A minibinder series against the Hsp90 ATPase activator homologue 1/2-like C-terminal domain

The surface covered by the binder was a stretch of β-sheet with its flanking loops and the nearby N-terminus, where exposed hydrophobic side chains lay beside polar and charged ones. It belonged to the Activator of Hsp90 ATPase homologue 1/2-like C-terminal domain-containing protein. All structures were computed models, and all outcomes were predictions drawn from them rather than measurements.

Target sequence: MTLNDLTLDITQSIDVKADIGDVFRSALHRLGEGSTNAQGESMQMLLEQWPGGRWFRDRGNGVGHLWGHVQVIKPPVLLELSGPMFMSYPALNHLELKFEQRPGGTHLDLRHRAIGFIDPAHREGVTTGWRNILEGIAKDCSPHADAQRT

Starting binder, 86 residues: GGMTPAEVREYYLRLLRRAAKMNKDEFLEMLMEQFEGVSVKEKDGRSVVVINAAKFSKENLTALIELLKDNVDRFELLVEAVEVHN

Predicted starting complex, target first:
């Protein structure tokens, strides 16, 4: 098999003009209850914020989809999630978010690695989805969002 | 060798049960013994399971994924893939 046949390796980053604690909390929100599809509709995701906590879609009445668990959580600098994600086939995913305090804000690095029989349609959709999440975090922490709360 | 599909499945089911009782070093050593294309490196205090795609069939990769599924969190493992032809 080739790397292109069995792997996904996505790296993205963003600089957010906000305190690292606010950026970290926004990331947890956007991976959990704040997760939305391209139409802005809730994906009904939940994220339990402790080692071994579940990351899953809860559609109610015992119906849902386990995306994985928290492998590592070190607020406000590191979050690692692992599991099948939305892939209803043999696949191992690892999502890493690293947060670094910098002059004027926070630098966030995202890396998503997967190994398995990755559906080609999922490769493209995942890349766009991570960009939307990172941009959502920046929006959550923007001065415009703060002004609207006042 | 000449195992039937049922014998292969039973072998891996037993291996899964044994793996749950292994410590980290035993587990990683077992992976390298069971799969020609598996190696292990250390990076920043973490163990990284390295998979050589050129050495894997679909059946062997499925078995490896099942062994890793519950143990990557238990041992905080990372998994990487390479393609090396020799």
């Amino acid at each position: 098999m080739t790397l292109n046949d069995l792997t996904l390796d996505i790296t993205q980053s963003i600089d957010v003009k906000a305190d690292i604690g606010d950026v970290f909390r926004s990331a947890l929100h956007r991976l959990g209850e704040g997760s939305t599809n391209a139409q802005g509709e809730s994906m009904q995701m939940l994220l339990e914020q402790w080692p071994g906590g579940r990351w899953f879609r809860d559609r109610g009445n015992g119906v849902g989809h386990l995306w994985g668990h928290v492998q590592v959580i070190k607020p406000p600098v590191l979050l690692e999630l692992s599991g099948p994600m939305f892939m209803s086939y043999p696949a191992l995913n690892h999502l890493e978010l690293k947060f670094e305090q910098r002059p004027g804000g926070t630098h966030l690095d995202l890396r998503h690695r997967a190994i398995g029989f990755i559906d080609p349609a999922h490769r493209e959709g995942v890349t766009t989805g991570w960009r939307n999440i990172l941009e959502g975090i920046a929006k959550d922490c923007s001065p415009h969002a703060d002004a609207q709360r006042t | 060798g000449g195992m039937t599909p049922a014998e292969v499945r039973e072998y891996y089911l037993r291996l899964l049960r044994r793996a749950a009782k292994m410590n980290k070093d035993e587990f990683l050593e077992m992976l390298m013994e069971q799969f020609e294309g598996v190696s292990v490196k250390e990076k920043d205090g973490r163990s990284v399971v390295v998979i050589n795609a050129a050495k894997f069939s679909k059946e062997n990769l499925t078995a490896l994924i099942e062994l890793l599924k519950d143990n990557v969190d238990r041992f905080e493992l990372l998994v990487e893939a390479v393609e090396v032809h020799n």

The binder met the target through its third helix, its second and third strands, and adjoining loops. Each variant was made from the current lead, initially the starting design, and compared with it. Mutations always refer to the binder.

1. The mutation p.Arg46Tyr replaced a second-strand arginine that formed a salt bridge with target Glu80 and a hydrogen bond with target Gln71. It was predicted to be strongly deleterious. No reliable binding pose emerged, plausibly because tyrosine could not supply the positive charge that had paired with the target's carboxylate.

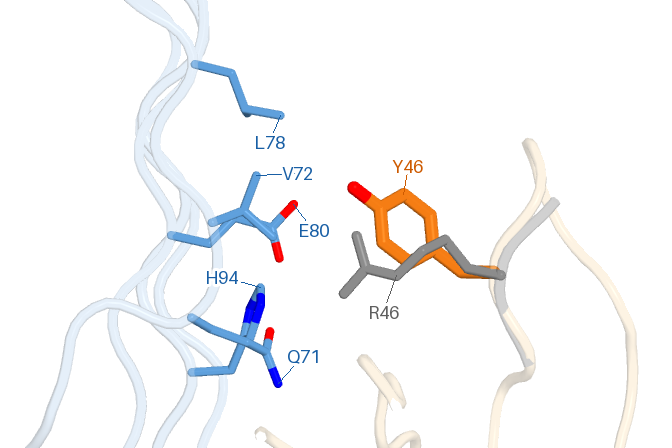
The p.Arg46Tyr variant is laid onto the earlier pose, with the old side chain gray, the new one orange, and target residues, including Gln71 and Glu80, blue. Dashes in these pictures mark polar contacts in a single prediction; the text follows the consensus of the predictions, so the two can differ.

2. In p.Phe56Trp/p.Ala81Leu, the original loop phenylalanine grazed target Met1, and the third-strand alanine lightly touched target Leu3, Leu6, Thr7 and Ile115. The predicted effect was strongly deleterious. The binder could not be placed with confidence. Both side chains grew, so crowding was a possible cause, but neither mutation was tested alone.

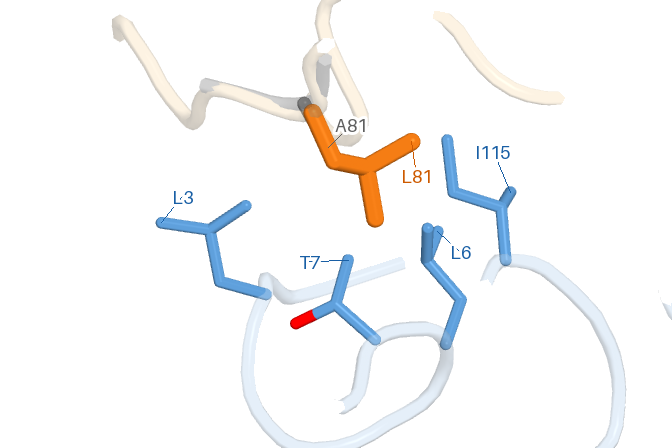
Overlaid on the earlier pose, p.Ala81Leu is shown with target Leu3, Leu6, Thr7 and Ile115.

3. With p.Glu83Lys, the charge was reversed on a loop residue that lay against target Thr2 and Leu3 and hydrogen-bonded to the Leu3 backbone. This was predicted to be deleterious, and the pose became uncertain. Lysine cannot accept a hydrogen bond as a carboxylate does, which may have made it a poorer partner for the target's N-terminal segment.

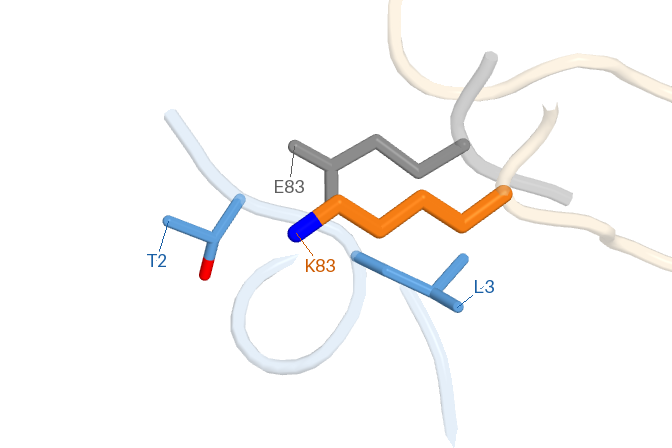
The p.Glu83Lys site is shown with target Thr2 and Leu3.

4. The variant p.Glu80Gln altered a third-strand glutamate that formed a salt bridge with target Arg113. It was predicted to be strongly deleterious and gave no dependable pose. Because glutamine is nearly the same shape, the lost charge was the likeliest cause, at least within the starting interface.

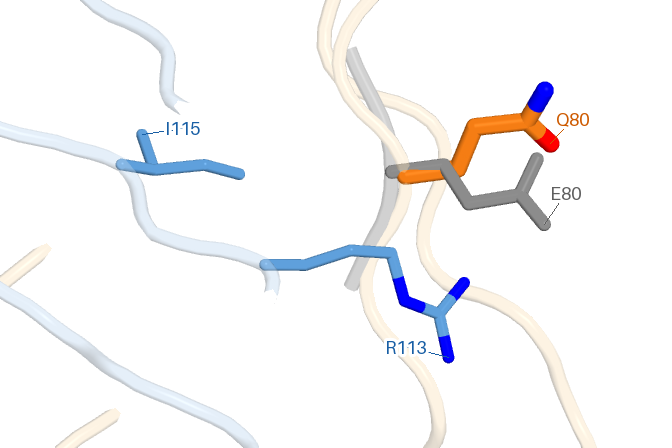
On the earlier pose, p.Glu80Gln appears beside target Arg113 and Ile115.

5. Two sites changed in p.Ala53Val/p.Leu78Gln. The loop alanine touched target Thr2, Leu3 and Leu6 and shared a backbone hydrogen bond with target Met1, while the third-strand leucine rested on target His94. The pair was predicted to be beneficial and became the current lead. Valine contacted target Leu3 and Leu6 without the Met1 bond, and glutamine only brushed target Arg113. Binder Val79 left target Ile115, and binder Glu80 lost its salt bridge. Valine may have fitted the two leucines better, but the contact changes, mostly losses, did not explain the gain.

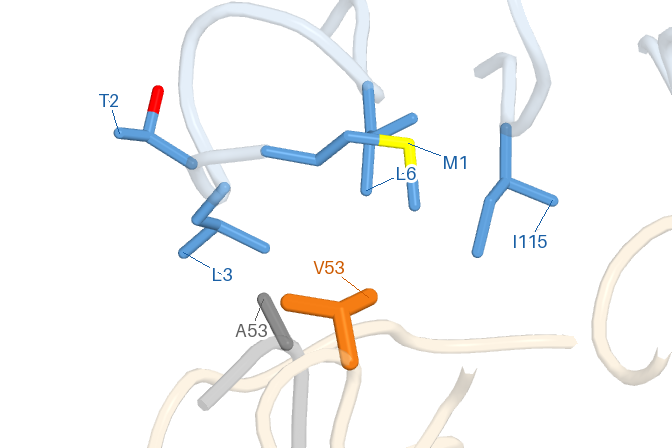
The p.Ala53Val site is shown with target Met1, Thr2, Leu3, Leu6 and Ile115.

6. In the third helix, p.Thr62Asn replaced a threonine lying against target Pro90. The mutation was predicted to be strongly deleterious, with no well-defined complex. Asparagine lacks threonine's methyl group, and its polar amide was probably a poor match for the nonpolar proline ring.

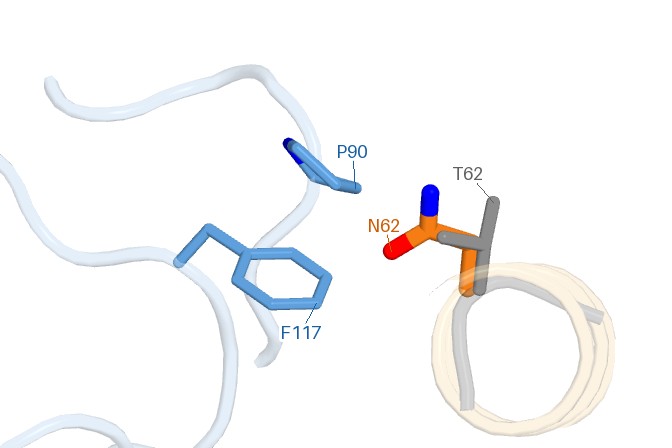
Target Pro90 and Phe117 are drawn beside p.Thr62Asn.

7. Further along that helix, p.Lys69Asn exchanged a lysine that made only glancing contact with target Ala91 and Leu92. Predicted to be strongly beneficial, it was carried forward. The asparagine hydrogen-bonded to the backbone of target Ala91 and nestled against target Leu92. Its short amide apparently reached a backbone group that the long, flexible lysine had left unused.

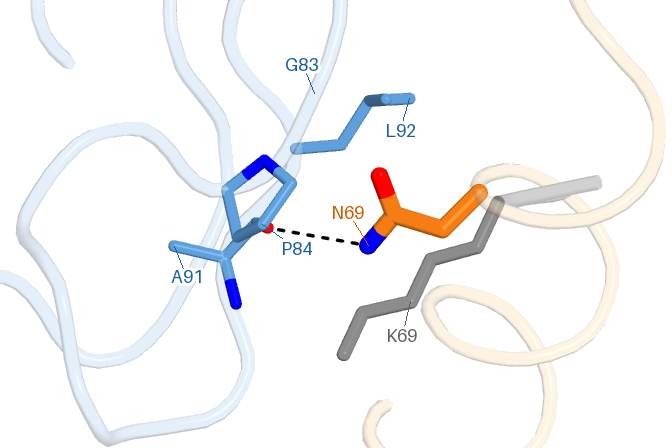
The p.Lys69Asn site appears with target Gly83, Pro84, Ala91 and Leu92.

8. The mutation p.Asp73Val replaced a third-helix aspartate that touched target Gln71 and hydrogen-bonded to target Ser82. It was predicted to be beneficial and joined the current lead. Valine lay against target His69 and Gln71, and binder Glu76 gained contact with target Val72, although binder Arg46 lost its hydrogen bond to target Gln71. A compact nonpolar group was probably cheaper to bury here than a carboxylate, which must shed tightly held water.

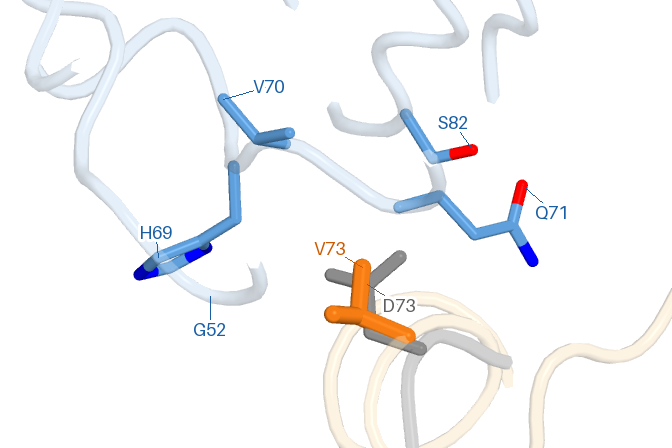
The view of p.Asp73Val includes target His69, Gln71 and Ser82.

9. The variant p.Lys58Ala/p.Leu77Pro/p.Glu83Asn changed a helical lysine lying on target Met1 and Phe117, a loop leucine whose backbone bonded to target Gln71, and the glutamate bonded to the target's Leu3 backbone. Together they were predicted to be strongly deleterious. Alanine kept only target Phe117, proline preserved the backbone bond, and asparagine touched target Leu3 without a hydrogen bond. Binder Glu76 replaced binder Val73 against target Gln71. A looser hold on the target's N-terminus may have contributed, though the individual effects were not separable.

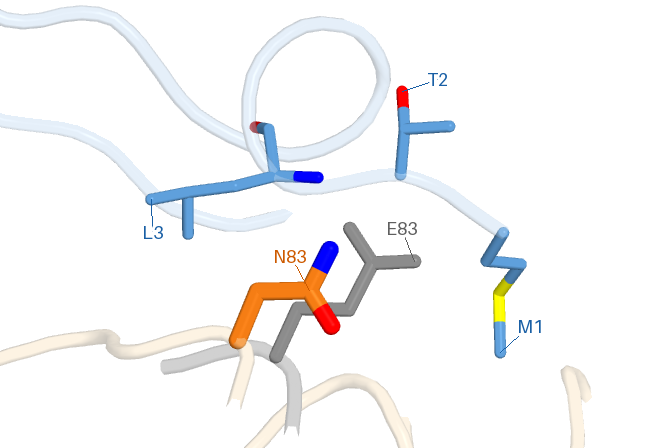
The p.Glu83Asn site is shown with target Met1, Thr2 and Leu3.

10. In p.Lys58Glu/p.Ile65Trp/p.Leu68Tyr, all three sites lay in the third helix. The lysine touched target Met1 and Phe117, the isoleucine target Pro90 and Ala91, and the leucine target Leu92. A strongly deleterious effect was predicted, and no trustworthy pose was found. The two large rings may have kept the helix from seating, but the charge reversal could also have been responsible.

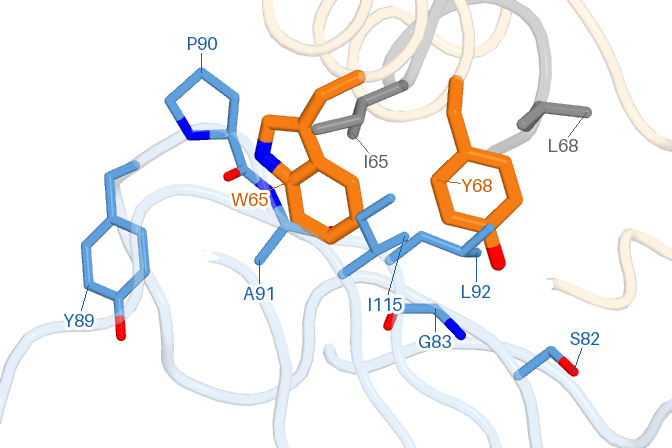
Laid onto the earlier pose, p.Ile65Trp/p.Leu68Tyr is shown with target residues including Pro90, Ala91 and Leu92.

11. The variant p.Leu16Lys/p.Glu66Tyr/p.Gln78Leu altered residues in the first helix, third helix and third strand, none in persistent contact with the target. It was predicted to be beneficial, and all three mutations were retained. Tyrosine met target Pro90, the restored leucine again covered target His94, and lysine made no lasting contact. Either new contact could have helped by burying nonpolar surface, but no single mutation could be credited.

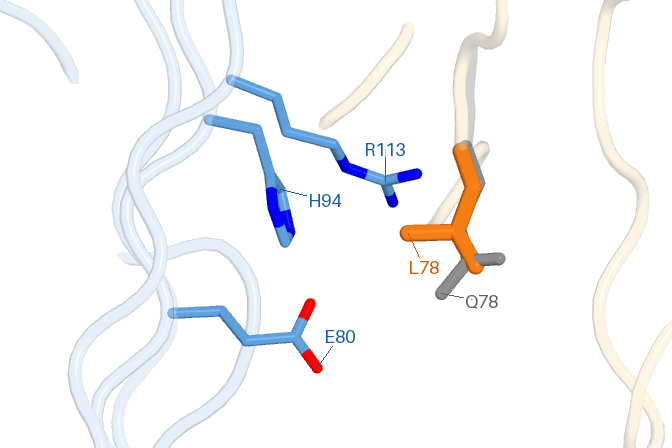
Target Glu80, His94 and Arg113 are drawn around p.Gln78Leu.

12. With p.Arg46Glu/p.Leu61Phe/p.Val73Leu, the changes fell on the arginine paired with target Glu80, a helical leucine touching target Leu6 and Phe117, and the valine on target His69 and Gln71. The combination was predicted to be strongly deleterious. The salt bridge vanished, phenylalanine additionally reached target Met1, Ile115 and Gly116, and the new leucine kept valine's partners. Binder Val79 and Ala81 replaced binder Ile51 on target Ile115, binder Val72 lost its backbone bond to target Gln71, and binder Glu76 left target Val72. Loss of the positive charge was a plausible contributor, as in variant 1, although added bulk may also have shifted the binder.

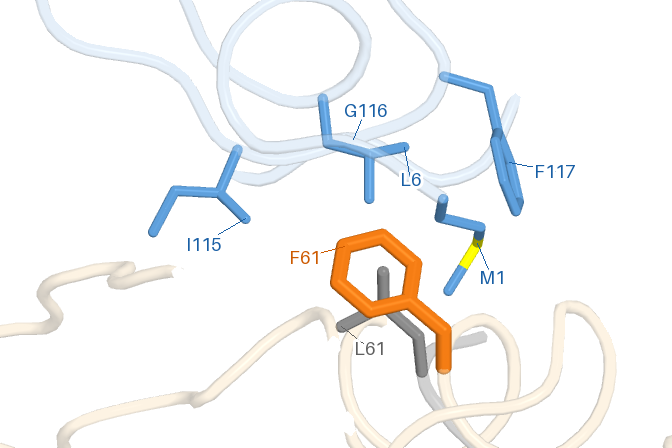
The p.Leu61Phe site appears with target Met1, Leu6, Ile115, Gly116 and Phe117.

13. The pair p.Phe56Asn/p.Ile65His replaced the phenylalanine grazing target Met1 and the isoleucine on target Pro90 and Ala91. Its predicted effect was strongly deleterious. The new asparagine had no stable partner, histidine retained only target Pro90, and binder Asn69 lost its bond to target Ala91, among other shifts. A flat, polar ring may have unsettled the helix's fit, though an effect of the loop mutation could not be excluded.

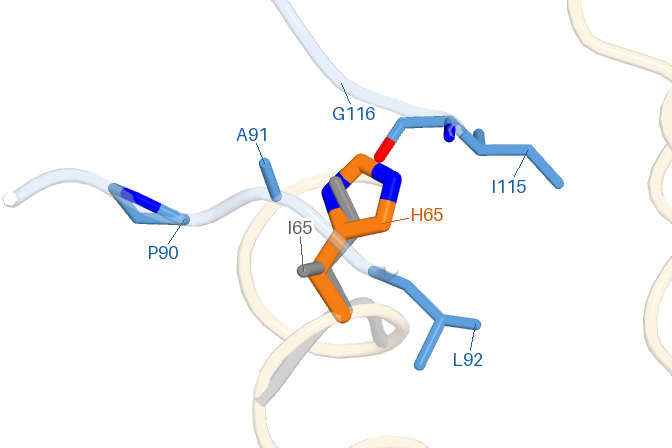
The view of p.Ile65His includes target Pro90, Ala91 and Leu92.

14. The mutation p.Glu80Pro replaced the strand glutamate, which by then only skimmed target Arg113. It was predicted to be deleterious. Proline made the same marginal contact, while binder Glu76 parted from target Val72. These contacts explained little, but proline lacks a backbone amide hydrogen and may have distorted the strand.

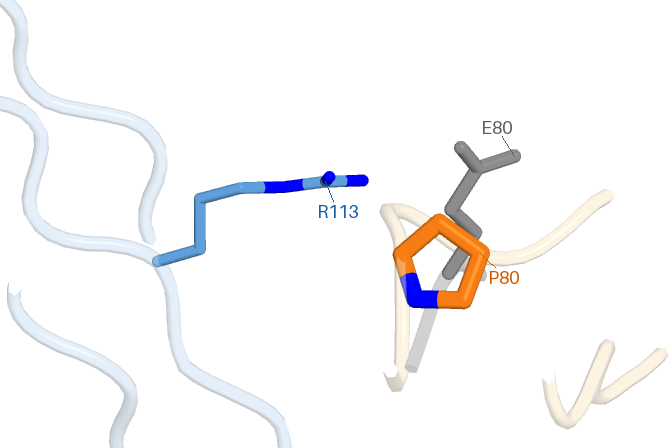
Target Arg113 is drawn beside p.Glu80Pro.

15. In p.Leu77His, the original loop residue hydrogen-bonded through its backbone to target Gln71. The variant was predicted to be strongly deleterious. Histidine scarcely touched that glutamine, binder Arg46 lost its salt bridge, and the Glu80 residues of binder and target came close, bringing like charges together. Contacts also shifted at target Leu3, suggesting that leucine had helped to position the loop and the adjoining strand.

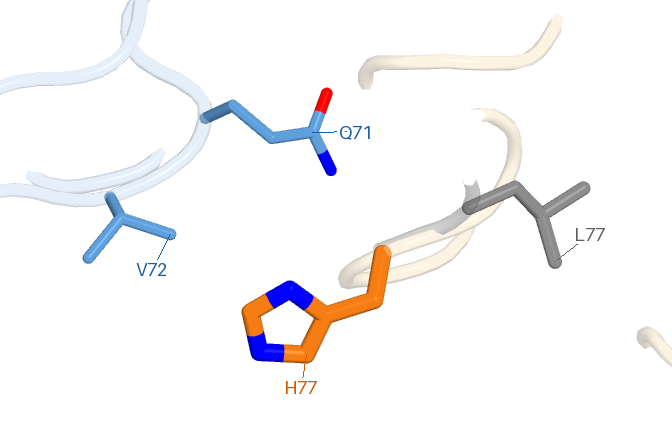
The p.Leu77His site is shown with target Gln71 and Val72.

16. The variant p.Thr62His changed the helical threonine resting on target Pro90. It was predicted to be deleterious, even though histidine kept that contact and added target Phe117. The contacts alone did not account for this. Taken with variant 6, the result suggested a site better suited to a small, branched side chain than to a larger polar one.

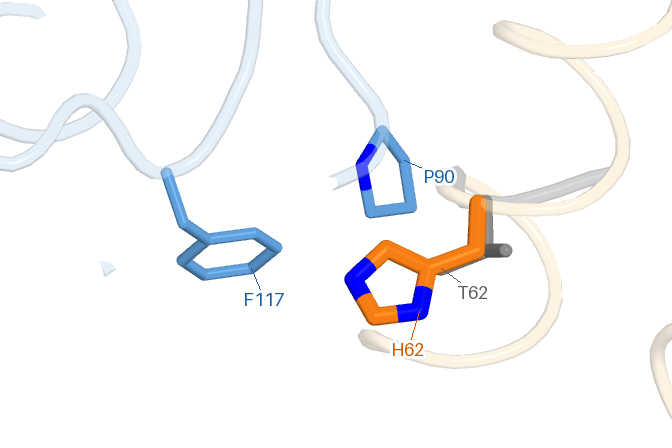
The p.Thr62His site appears with target Pro90 and Phe117.

17. With p.Ile65Thr, the isoleucine on target Pro90 and Ala91 was changed alone. The predicted effect was strongly deleterious. Threonine touched both residues as well as target Leu92, and binder Val79 and Ala81 took the place of binder Ile51 on target Ile115. The smaller side chain probably buried less nonpolar surface and brought a hydroxyl into a hydrophobic patch, despite its additional neighbor.

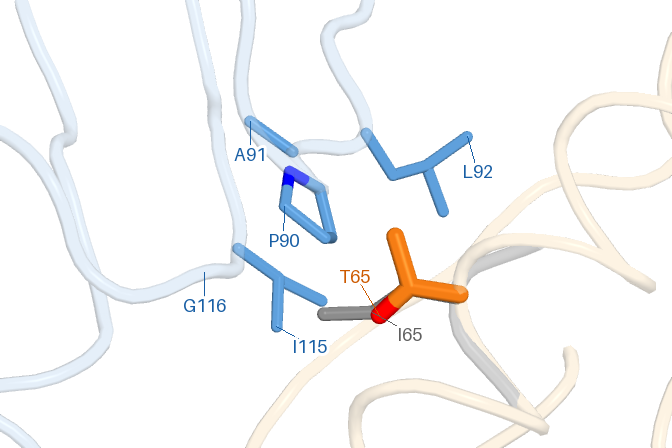
Target residues including Pro90, Ala91 and Leu92 are drawn around p.Ile65Thr.

18. The mutation p.Tyr66Phe removed the hydroxyl from the helical tyrosine lying on target Pro90. It was predicted to be neutral, and the current lead kept tyrosine. Phenylalanine made the same contact, which implied that the ring was sufficient to cover the proline.

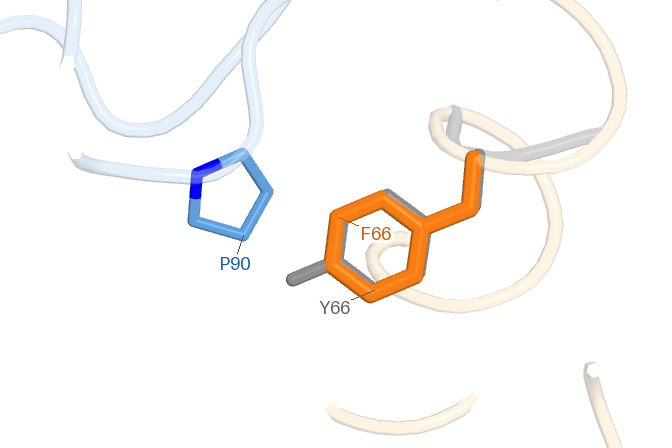
The p.Tyr66Phe site is shown with target Pro90.

The best design overall was variant 11, carrying p.Leu16Lys/p.Ala53Val/p.Glu66Tyr/p.Lys69Asn/p.Asp73Val relative to the start. Together these mutations were predicted to be strongly beneficial, and the interface was modelled with confidence.

Final sequence: GGMTPAEVREYYLRLKRRAAKMNKDEFLEMLMEQFEGVSVKEKDGRSVVVINVAKFSKENLTALIYLLNDNVVRFELLVEAVEVHN

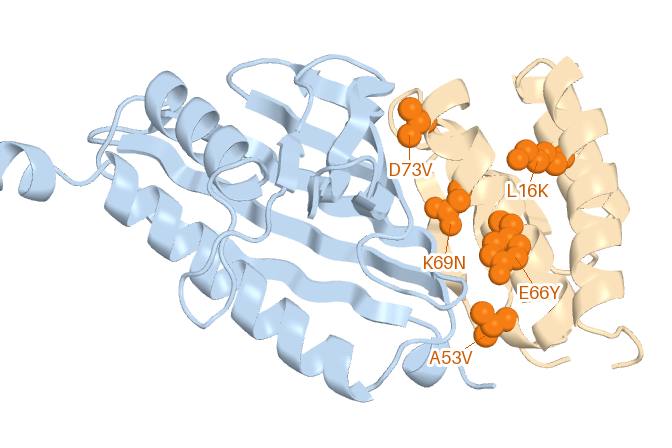
The whole final complex is shown with the target pale blue, the binder pale orange, and side chains that differ from the start as orange spheres.

The predictions favored a closely fitted helix over target Pro90, Ala91 and Leu92. On the binder, this meant a small, branched Thr62, a hydrophobic Ile65, and a short amide, Asn69, able to bond to the target backbone. A compact nonpolar Val73 was preferred to aspartate beside target His69 and Gln71, and tyrosine and phenylalanine served about equally at binder position 66. Binder Val53, Leu61, Leu68 and Leu78 supplied further nonpolar contacts, although they were varied only in combinations.

Around this core, the models favored a positive binder Arg46 opposite target Glu80, leucine at binder position 77 with its backbone bonded to target Gln71, and an acidic binder Glu83 at the target's Leu3 backbone. Binder Glu80 was also preferred to glutamine or proline, even though its salt bridge did not persist. The predictions argued against removing or reversing these charges, introducing histidine at position 77, making position 65 polar, or placing larger polar groups at position 62. Touching more target residues did not by itself improve predicted binding.